Designing a minibinder against a Lacticaseibacillus bacteriocin immunity protein

The binder covers a mostly helical surface of its target, a bacteriocin immunity protein from Lacticaseibacillus. This surface mixes hydrophobic, polar and charged side chains and takes in a short loop between helices. The binder is a 92-residue helical protein that meets it mainly through helices 2, 3 and 4.

Target sequence: MPSKDEIIVAMEKLAIKLSMCHKNSETALFVDRELEVLKTCDGLAFHNKLQYFFNTVPVIKLSDGISFSEAEKTLWDAVFEYKQLGNYNWIASE

Starting binder sequence: GPLTIEEVAKILDVDKLDPATRKRLIEVVKNAIRMIKEGKKKDVEEDLGRPLETVAQGIYNSEKGRRMLTRYAAFDGLTVSQLEEVLKMLQQ

Folding the sequences together gives this model.
């Protein structure tokens, strides 16, 4: 099962890259804000906020009209691998 | 496959959209059209398709969040011409 620390590290890398490449975009601000919230959450609250993040951030990105470089896409996809491997399928586990 | 325009219209239910939600949907559709025309269709498909992957785990989603995911999923696979029709619906 992926750990909270692993997804936080992946999101930190993405947040830094977005702040460099798309400063002040709604996407960059959302990732940064939700990352800070996730750092303060545990247990069920963490899983709820993480699910909210994954459900919402693609819409925000599309609403911004952002096209990612290959470097940005790599970091973005790395974050989303945590969604595919465990986020919604692992929420129900003890 | 992709939904028909009639099916999309039913899911959107434009007359009951709050202004903030309508505005967000308009921006999404406008940018999707622009990005597809710029040759970035795969990027658009990924962004529209990701919400579908989380629908199965509705336990932790808000009802508002579930409705929005359903709306974005309705745009998945639509052509530029169909997305332009959707945009007209939203801008009425």

Nothing here is measured in an experiment; both the structures and the effects on binding are computed predictions. Each round makes one replacement in the parent, the best design so far, and is compared with it. A replacement is carried forward only if it ranks better.

1. R50Y replaces an arginine in binder helix 3 that rests against target P58 and F80 and forms a salt bridge with D77. Against the target, R50Y is predicted to make for a worse binder. No reliable bound arrangement emerges, so the new contacts are unknown. Losing the positive charge opposite D77 is a likely cause.

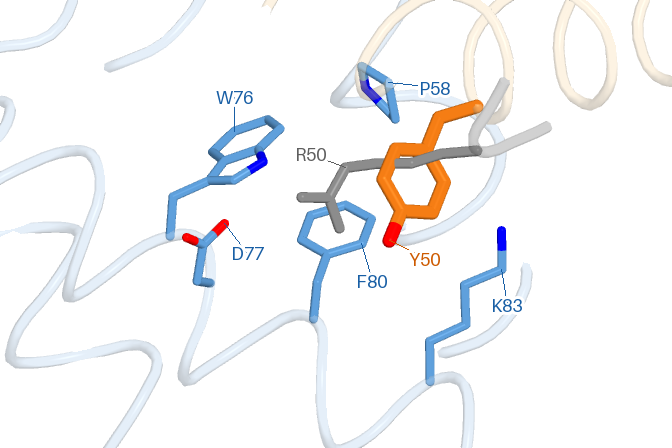
R50Y near target P58, D77 and F80, with the old side chain in gray, the new one in orange and target residues in blue. These views use one predicted model apiece and draw its polar contacts as dashes; some don't hold up in repeat predictions, and the text doesn't count them.

2. E53Q changes a helix 3 glutamate that pairs with target K83 and hydrogen bonds to Q84. Carrying E53Q, the binder is expected to attach about as firmly as the parent. The neutral glutamine only grazes K83, which suggests that the original salt bridge adds little.

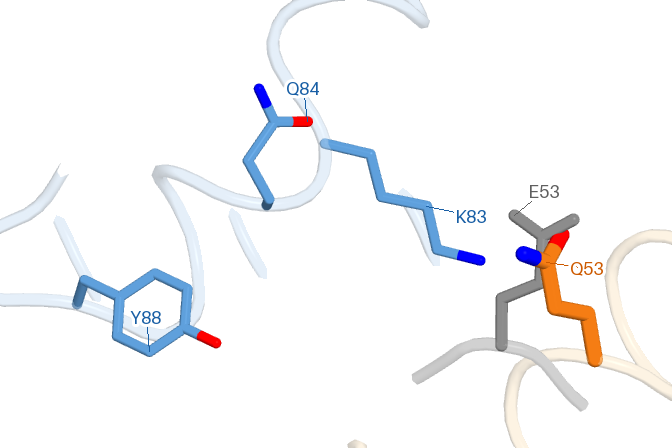
E53Q beside target K83, Q84 and Y88.

3. D47I replaces a helix 3 aspartate that lies against target K61 and L62 and forms a salt bridge with the lysine. The predicted outcome is a loss of affinity. The binder shifts, and isoleucine meets target P58 and V59 instead. Binder E27 and N31 gain some packing, but N31 and R34 lose contact with target G65. The new hydrophobic contacts apparently cannot repay the lost charge pair and loop contacts.

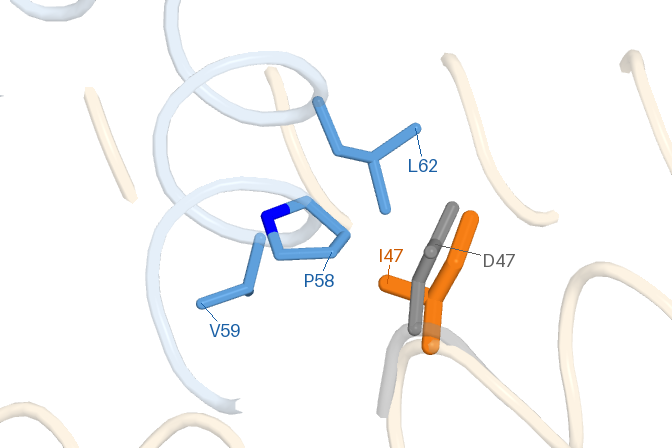
D47I with target P58, V59 and L62, the old binder overlaid on the new pose.

4. D47G removes the same side chain from its place against target K61 and L62. In the prediction, this makes for a worse binder. Glycine hardly reaches the target, and binder E46 and E53 also lose their salt bridges. Besides giving up the pairing with K61, glycine may loosen the helix that holds these residues.

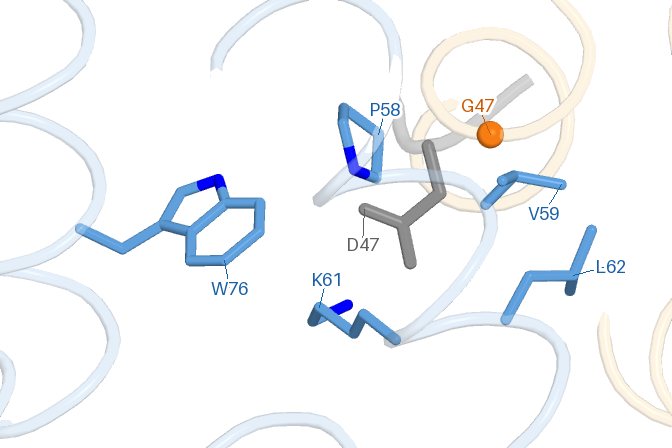
D47G among target P58, V59, K61 and L62.

5. R50V puts a short, branched side chain in place of the arginine that contacts target P58, F80 and D77. With it, the binder is expected to attach far less firmly, and it cannot be placed with confidence. Valine, like tyrosine, lacks the charge, and its shorter reach may explain the larger penalty.

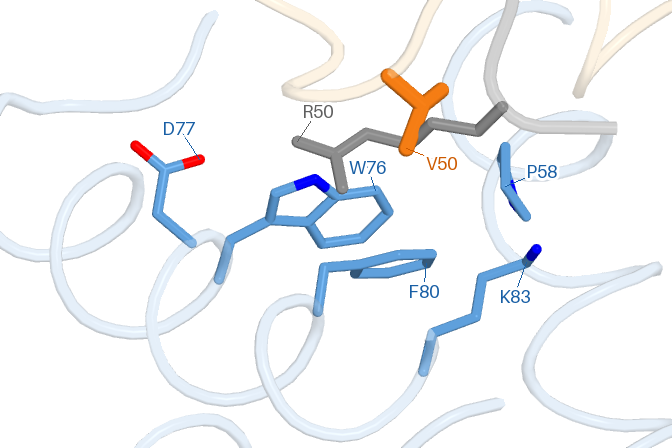
R50V with target P58, D77 and F80.

6. L69D introduces a charge in helix 4, where leucine leans on target N55. Predicted affinity is essentially unchanged. Aspartate makes no lasting contact and the binder shifts: its M68 reaches target Y52, while its M35 leaves target G65 and its E53 loses the pairing with K83. Gains and losses may roughly cancel.

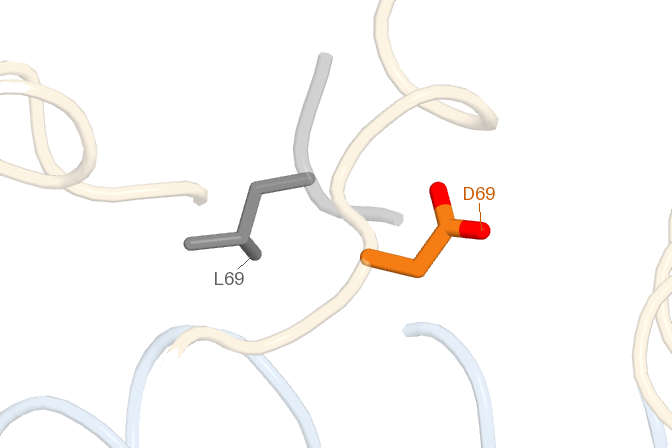
L69D with the old binder overlaid on the new pose and no target residue close enough to draw.

7. N31E replaces a helix 2 asparagine that hydrogen bonds to the backbone of target L62 and S63 and touches target G65. Against the target, it is predicted to make for a far worse binder. No dependable complex results. An asparagine amide can donate hydrogen bonds to backbone carbonyls, whereas a charged glutamate cannot, which probably accounts for the loss.

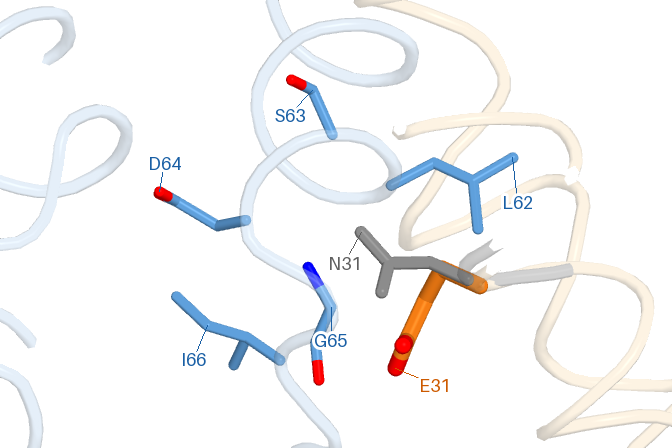
N31E near target L62, S63 and G65, the variant overlaid on the earlier design's pose.

8. D47Y sets an aromatic ring where aspartate meets target K61 and L62. Carrying it, the binder is expected to hold on far more weakly, and its position on the target is uncertain. The penalty exceeds those of isoleucine and glycine, suggesting that crowding adds to the loss of the salt bridge.

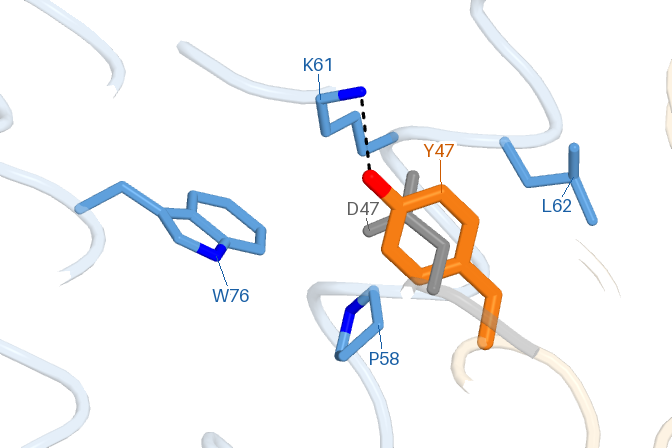
D47Y beside target P58, K61, L62 and W76.

9. Y60H changes a binder loop tyrosine that only brushes target Q51. The computed outcome is a loss of affinity. Histidine makes an equally marginal contact, now with target N55, so the contacts do not explain this result.

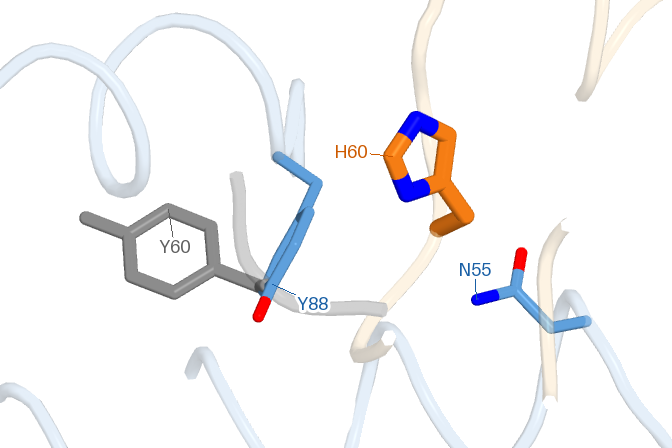
Y60H with target N55 and Y88, the old binder overlaid on the new pose.

10. D47W places the largest side chain at the aspartate facing target K61 and L62. This makes for a far worse binder in the prediction, with no trustworthy bound structure. As with tyrosine, a bulky, uncharged ring seems poorly suited to a site occupied by a small acid.

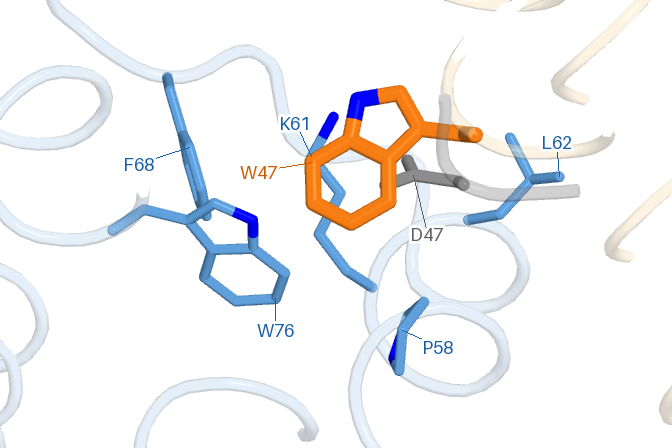
D47W among target P58, K61, L62, F68 and W76.

11. E27D shortens a helix 2 glutamate that lightly touches target L62 and S63. The binder is expected to attach with about equal firmness. Aspartate settles against S63, while binder M35 loses its contact with target G65, plausibly an even exchange.

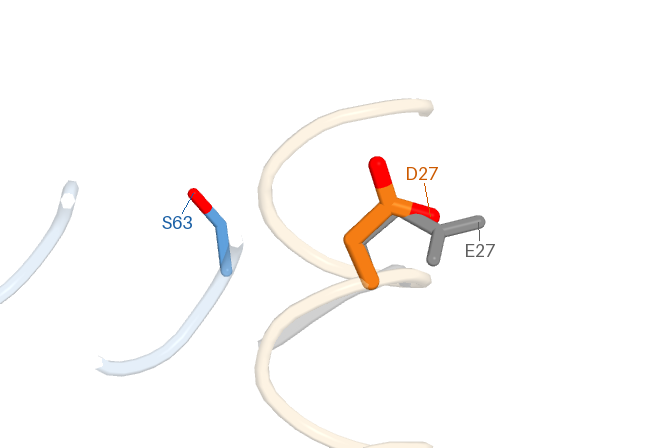
E27D next to target S63.

12. A32K replaces a helix 2 alanine that has no persistent target contact. The predicted outcome is a large loss of affinity. Without a reliable complex, contacts offer no explanation. One possibility is that a long, charged side chain disturbs the binder's own packing beside its N31.

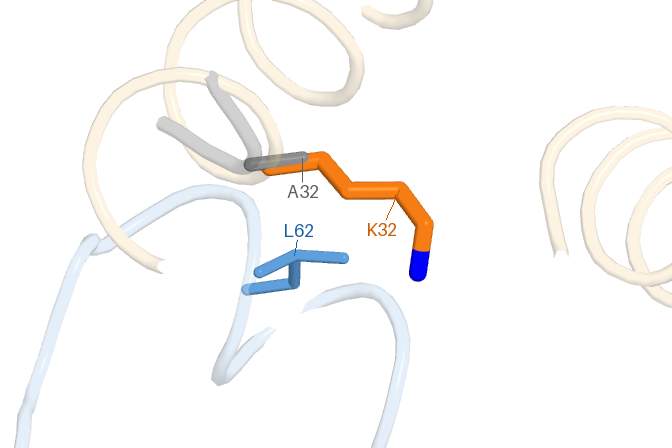
A32K near target L62, the variant overlaid on the earlier design's pose.

13. D43E lengthens a helix 3 aspartate that makes no stable contact with the target. Against the target, D43E is predicted to make for a better binder. Glutamate forms a salt bridge with target K61, lies against S67, and hydrogen bonds to S67 and the backbone of F68. The charge is the same, so the benefit probably comes from the reach of one extra methylene group. This variant becomes the parent.

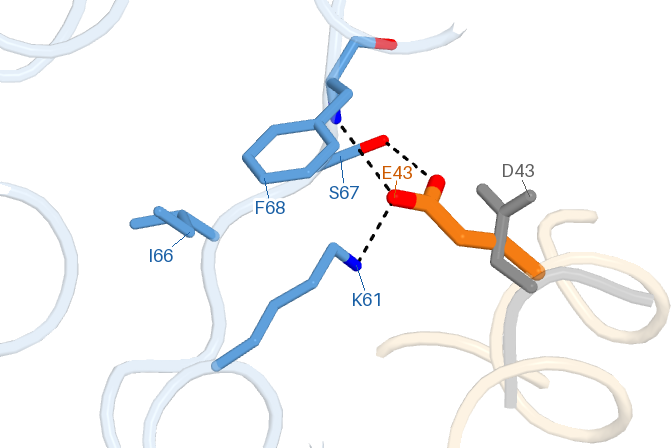
D43E with target K61, I66, S67 and F68.

14. G65Q adds a side chain at the binder's own G65, in helix 4, which has no regular target contact. Carrying G65Q, the binder is expected to attach more firmly. Glutamine rests on target N55 and hydrogen bonds to it. Two amides make natural partners, and replacing glycine may also steady the helix. The parent now carries D43E and G65Q.

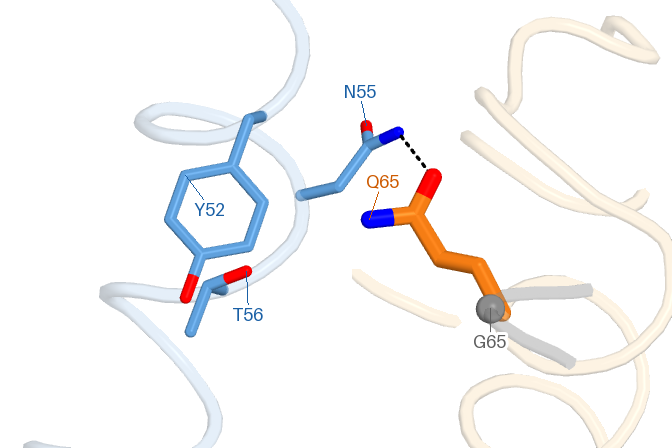
Binder G65Q beside target Y52, N55 and T56.

15. E27M puts a hydrophobic side chain in place of a glutamate that, in the current parent, hydrogen bonds to target S63. The prediction is no real change in affinity. Methionine only skims target L62 and S63. Together with E27D, this suggests that the position contributes little.

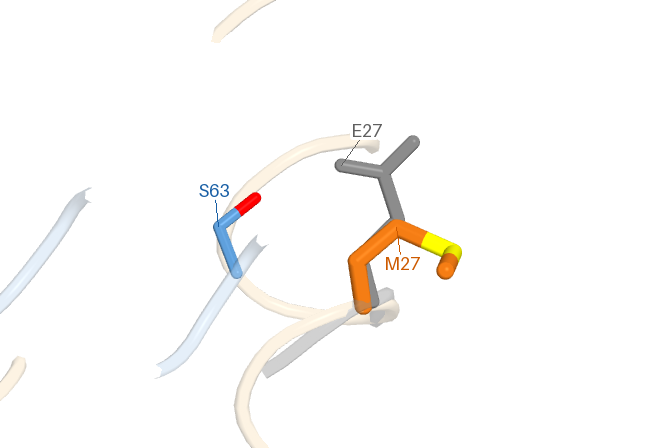
E27M next to target S63.

16. R34Y replaces a helix 2 arginine that hydrogen bonds to the backbone of target G65. The modelled result is a worse binder. Tyrosine finds no lasting contact, probably because its rigid ring cannot bring a donor to the loop as the long, flexible arginine does.

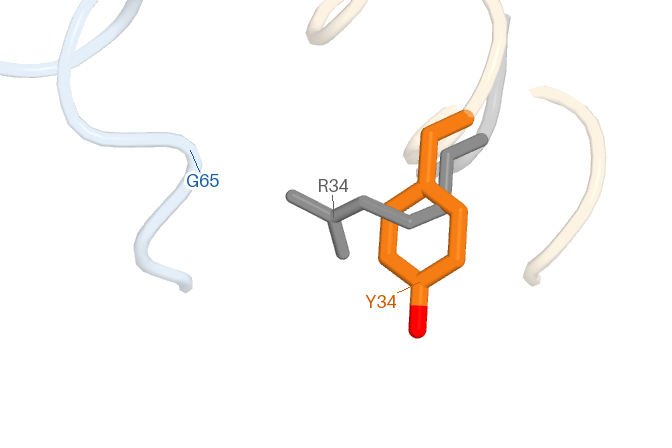
R34Y near target G65.

17. E43S shortens the glutamate that engages target K61, S67 and F68, and removes its charge. With E43S, the binder is predicted to attach far less firmly. Serine keeps none of those contacts. Binder M35 also leaves target S67, and other contacts rearrange, with binder L48 meeting target P58. The comparison of aspartate, glutamate and serine suggests that this site rewards a long acidic side chain.

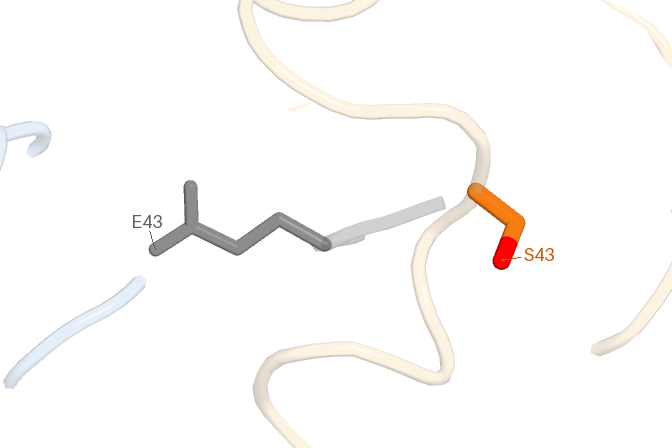
E43S with the old binder overlaid on the new pose and no target residue near enough to show.

18. P51V replaces a helix 3 proline that sits in faint contact with target P58 and V59. The predicted outcome is a gain of affinity. Valine itself only grazes these residues and L62. Elsewhere, however, binder T54 now packs against target N55, and binder N61 hydrogen bonds to the backbone of target N48 and Y52. Proline lacks the backbone NH that a helix uses, so removing it may let this segment seat better. P51V joins the parent.

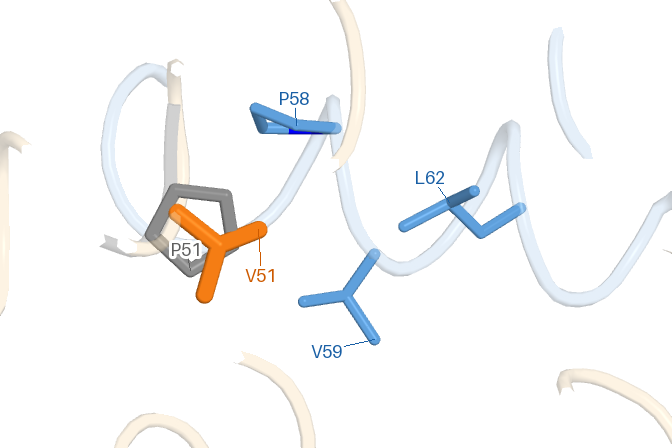
P51V with target P58, V59 and L62.

19. S81E adds a charge in helix 5, at a serine with no sustained target contact. Against the target, it is predicted to make for an essentially unchanged binder. Glutamate finds no partner either, as would be expected for a position outside the interface.

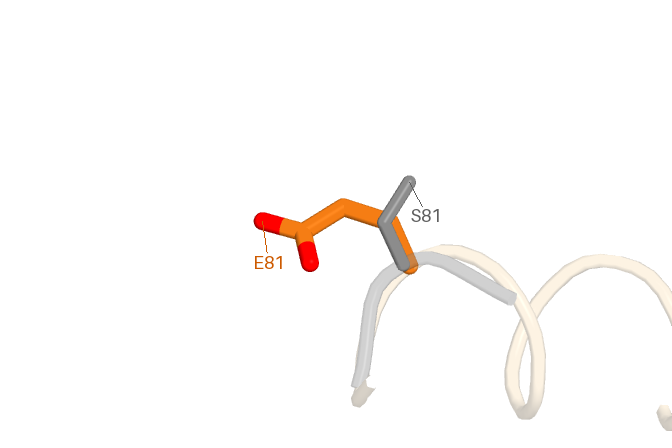
S81E, with no target residue close enough to draw.

The best design of the series carries D43E, G65Q and P51V. It ranks far above the start in predicted binding, and its interface is modelled with confidence.

Final binder sequence: GPLTIEEVAKILDVDKLDPATRKRLIEVVKNAIRMIKEGKKKEVEEDLGRVLETVAQGIYNSEKQRRMLTRYAAFDGLTVSQLEEVLKMLQQ

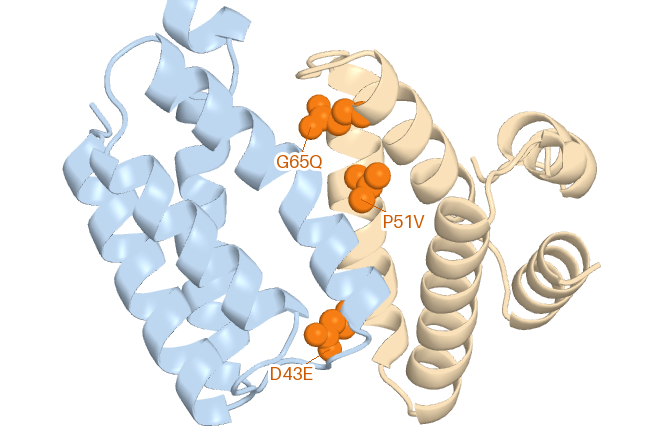
The whole final complex, with the target in pale blue, the binder in pale orange and the side chains that differ from the start as orange spheres.

For this target, the predictions favor well-placed charges along binder helix 3: a glutamate at 43 that reaches target K61 and the S67 and F68 loop, a compact aspartate at 47 beside the same lysine, and an arginine at 50 that lies across target P58 and F80 and pairs with D77. On helix 2 they favor hydrogen bond donors for the target backbone around L62, S63 and G65, namely asparagine at 31 and arginine at 34. They also prefer glutamine to glycine at binder position 65, facing target N55, and valine to proline at 51.

Binder V28, L48 and Y72 cover target V59 and L62 in the model, although no round tests them. Binder positions 27, 53, 69 and 81 tolerate the replacements tried. The predictions argue against removing the charges at 43, 47 or 50, putting aromatic rings at 34 or 47, placing an acid at 31, introducing lysine at 32, and exchanging the tyrosine at 60 for histidine.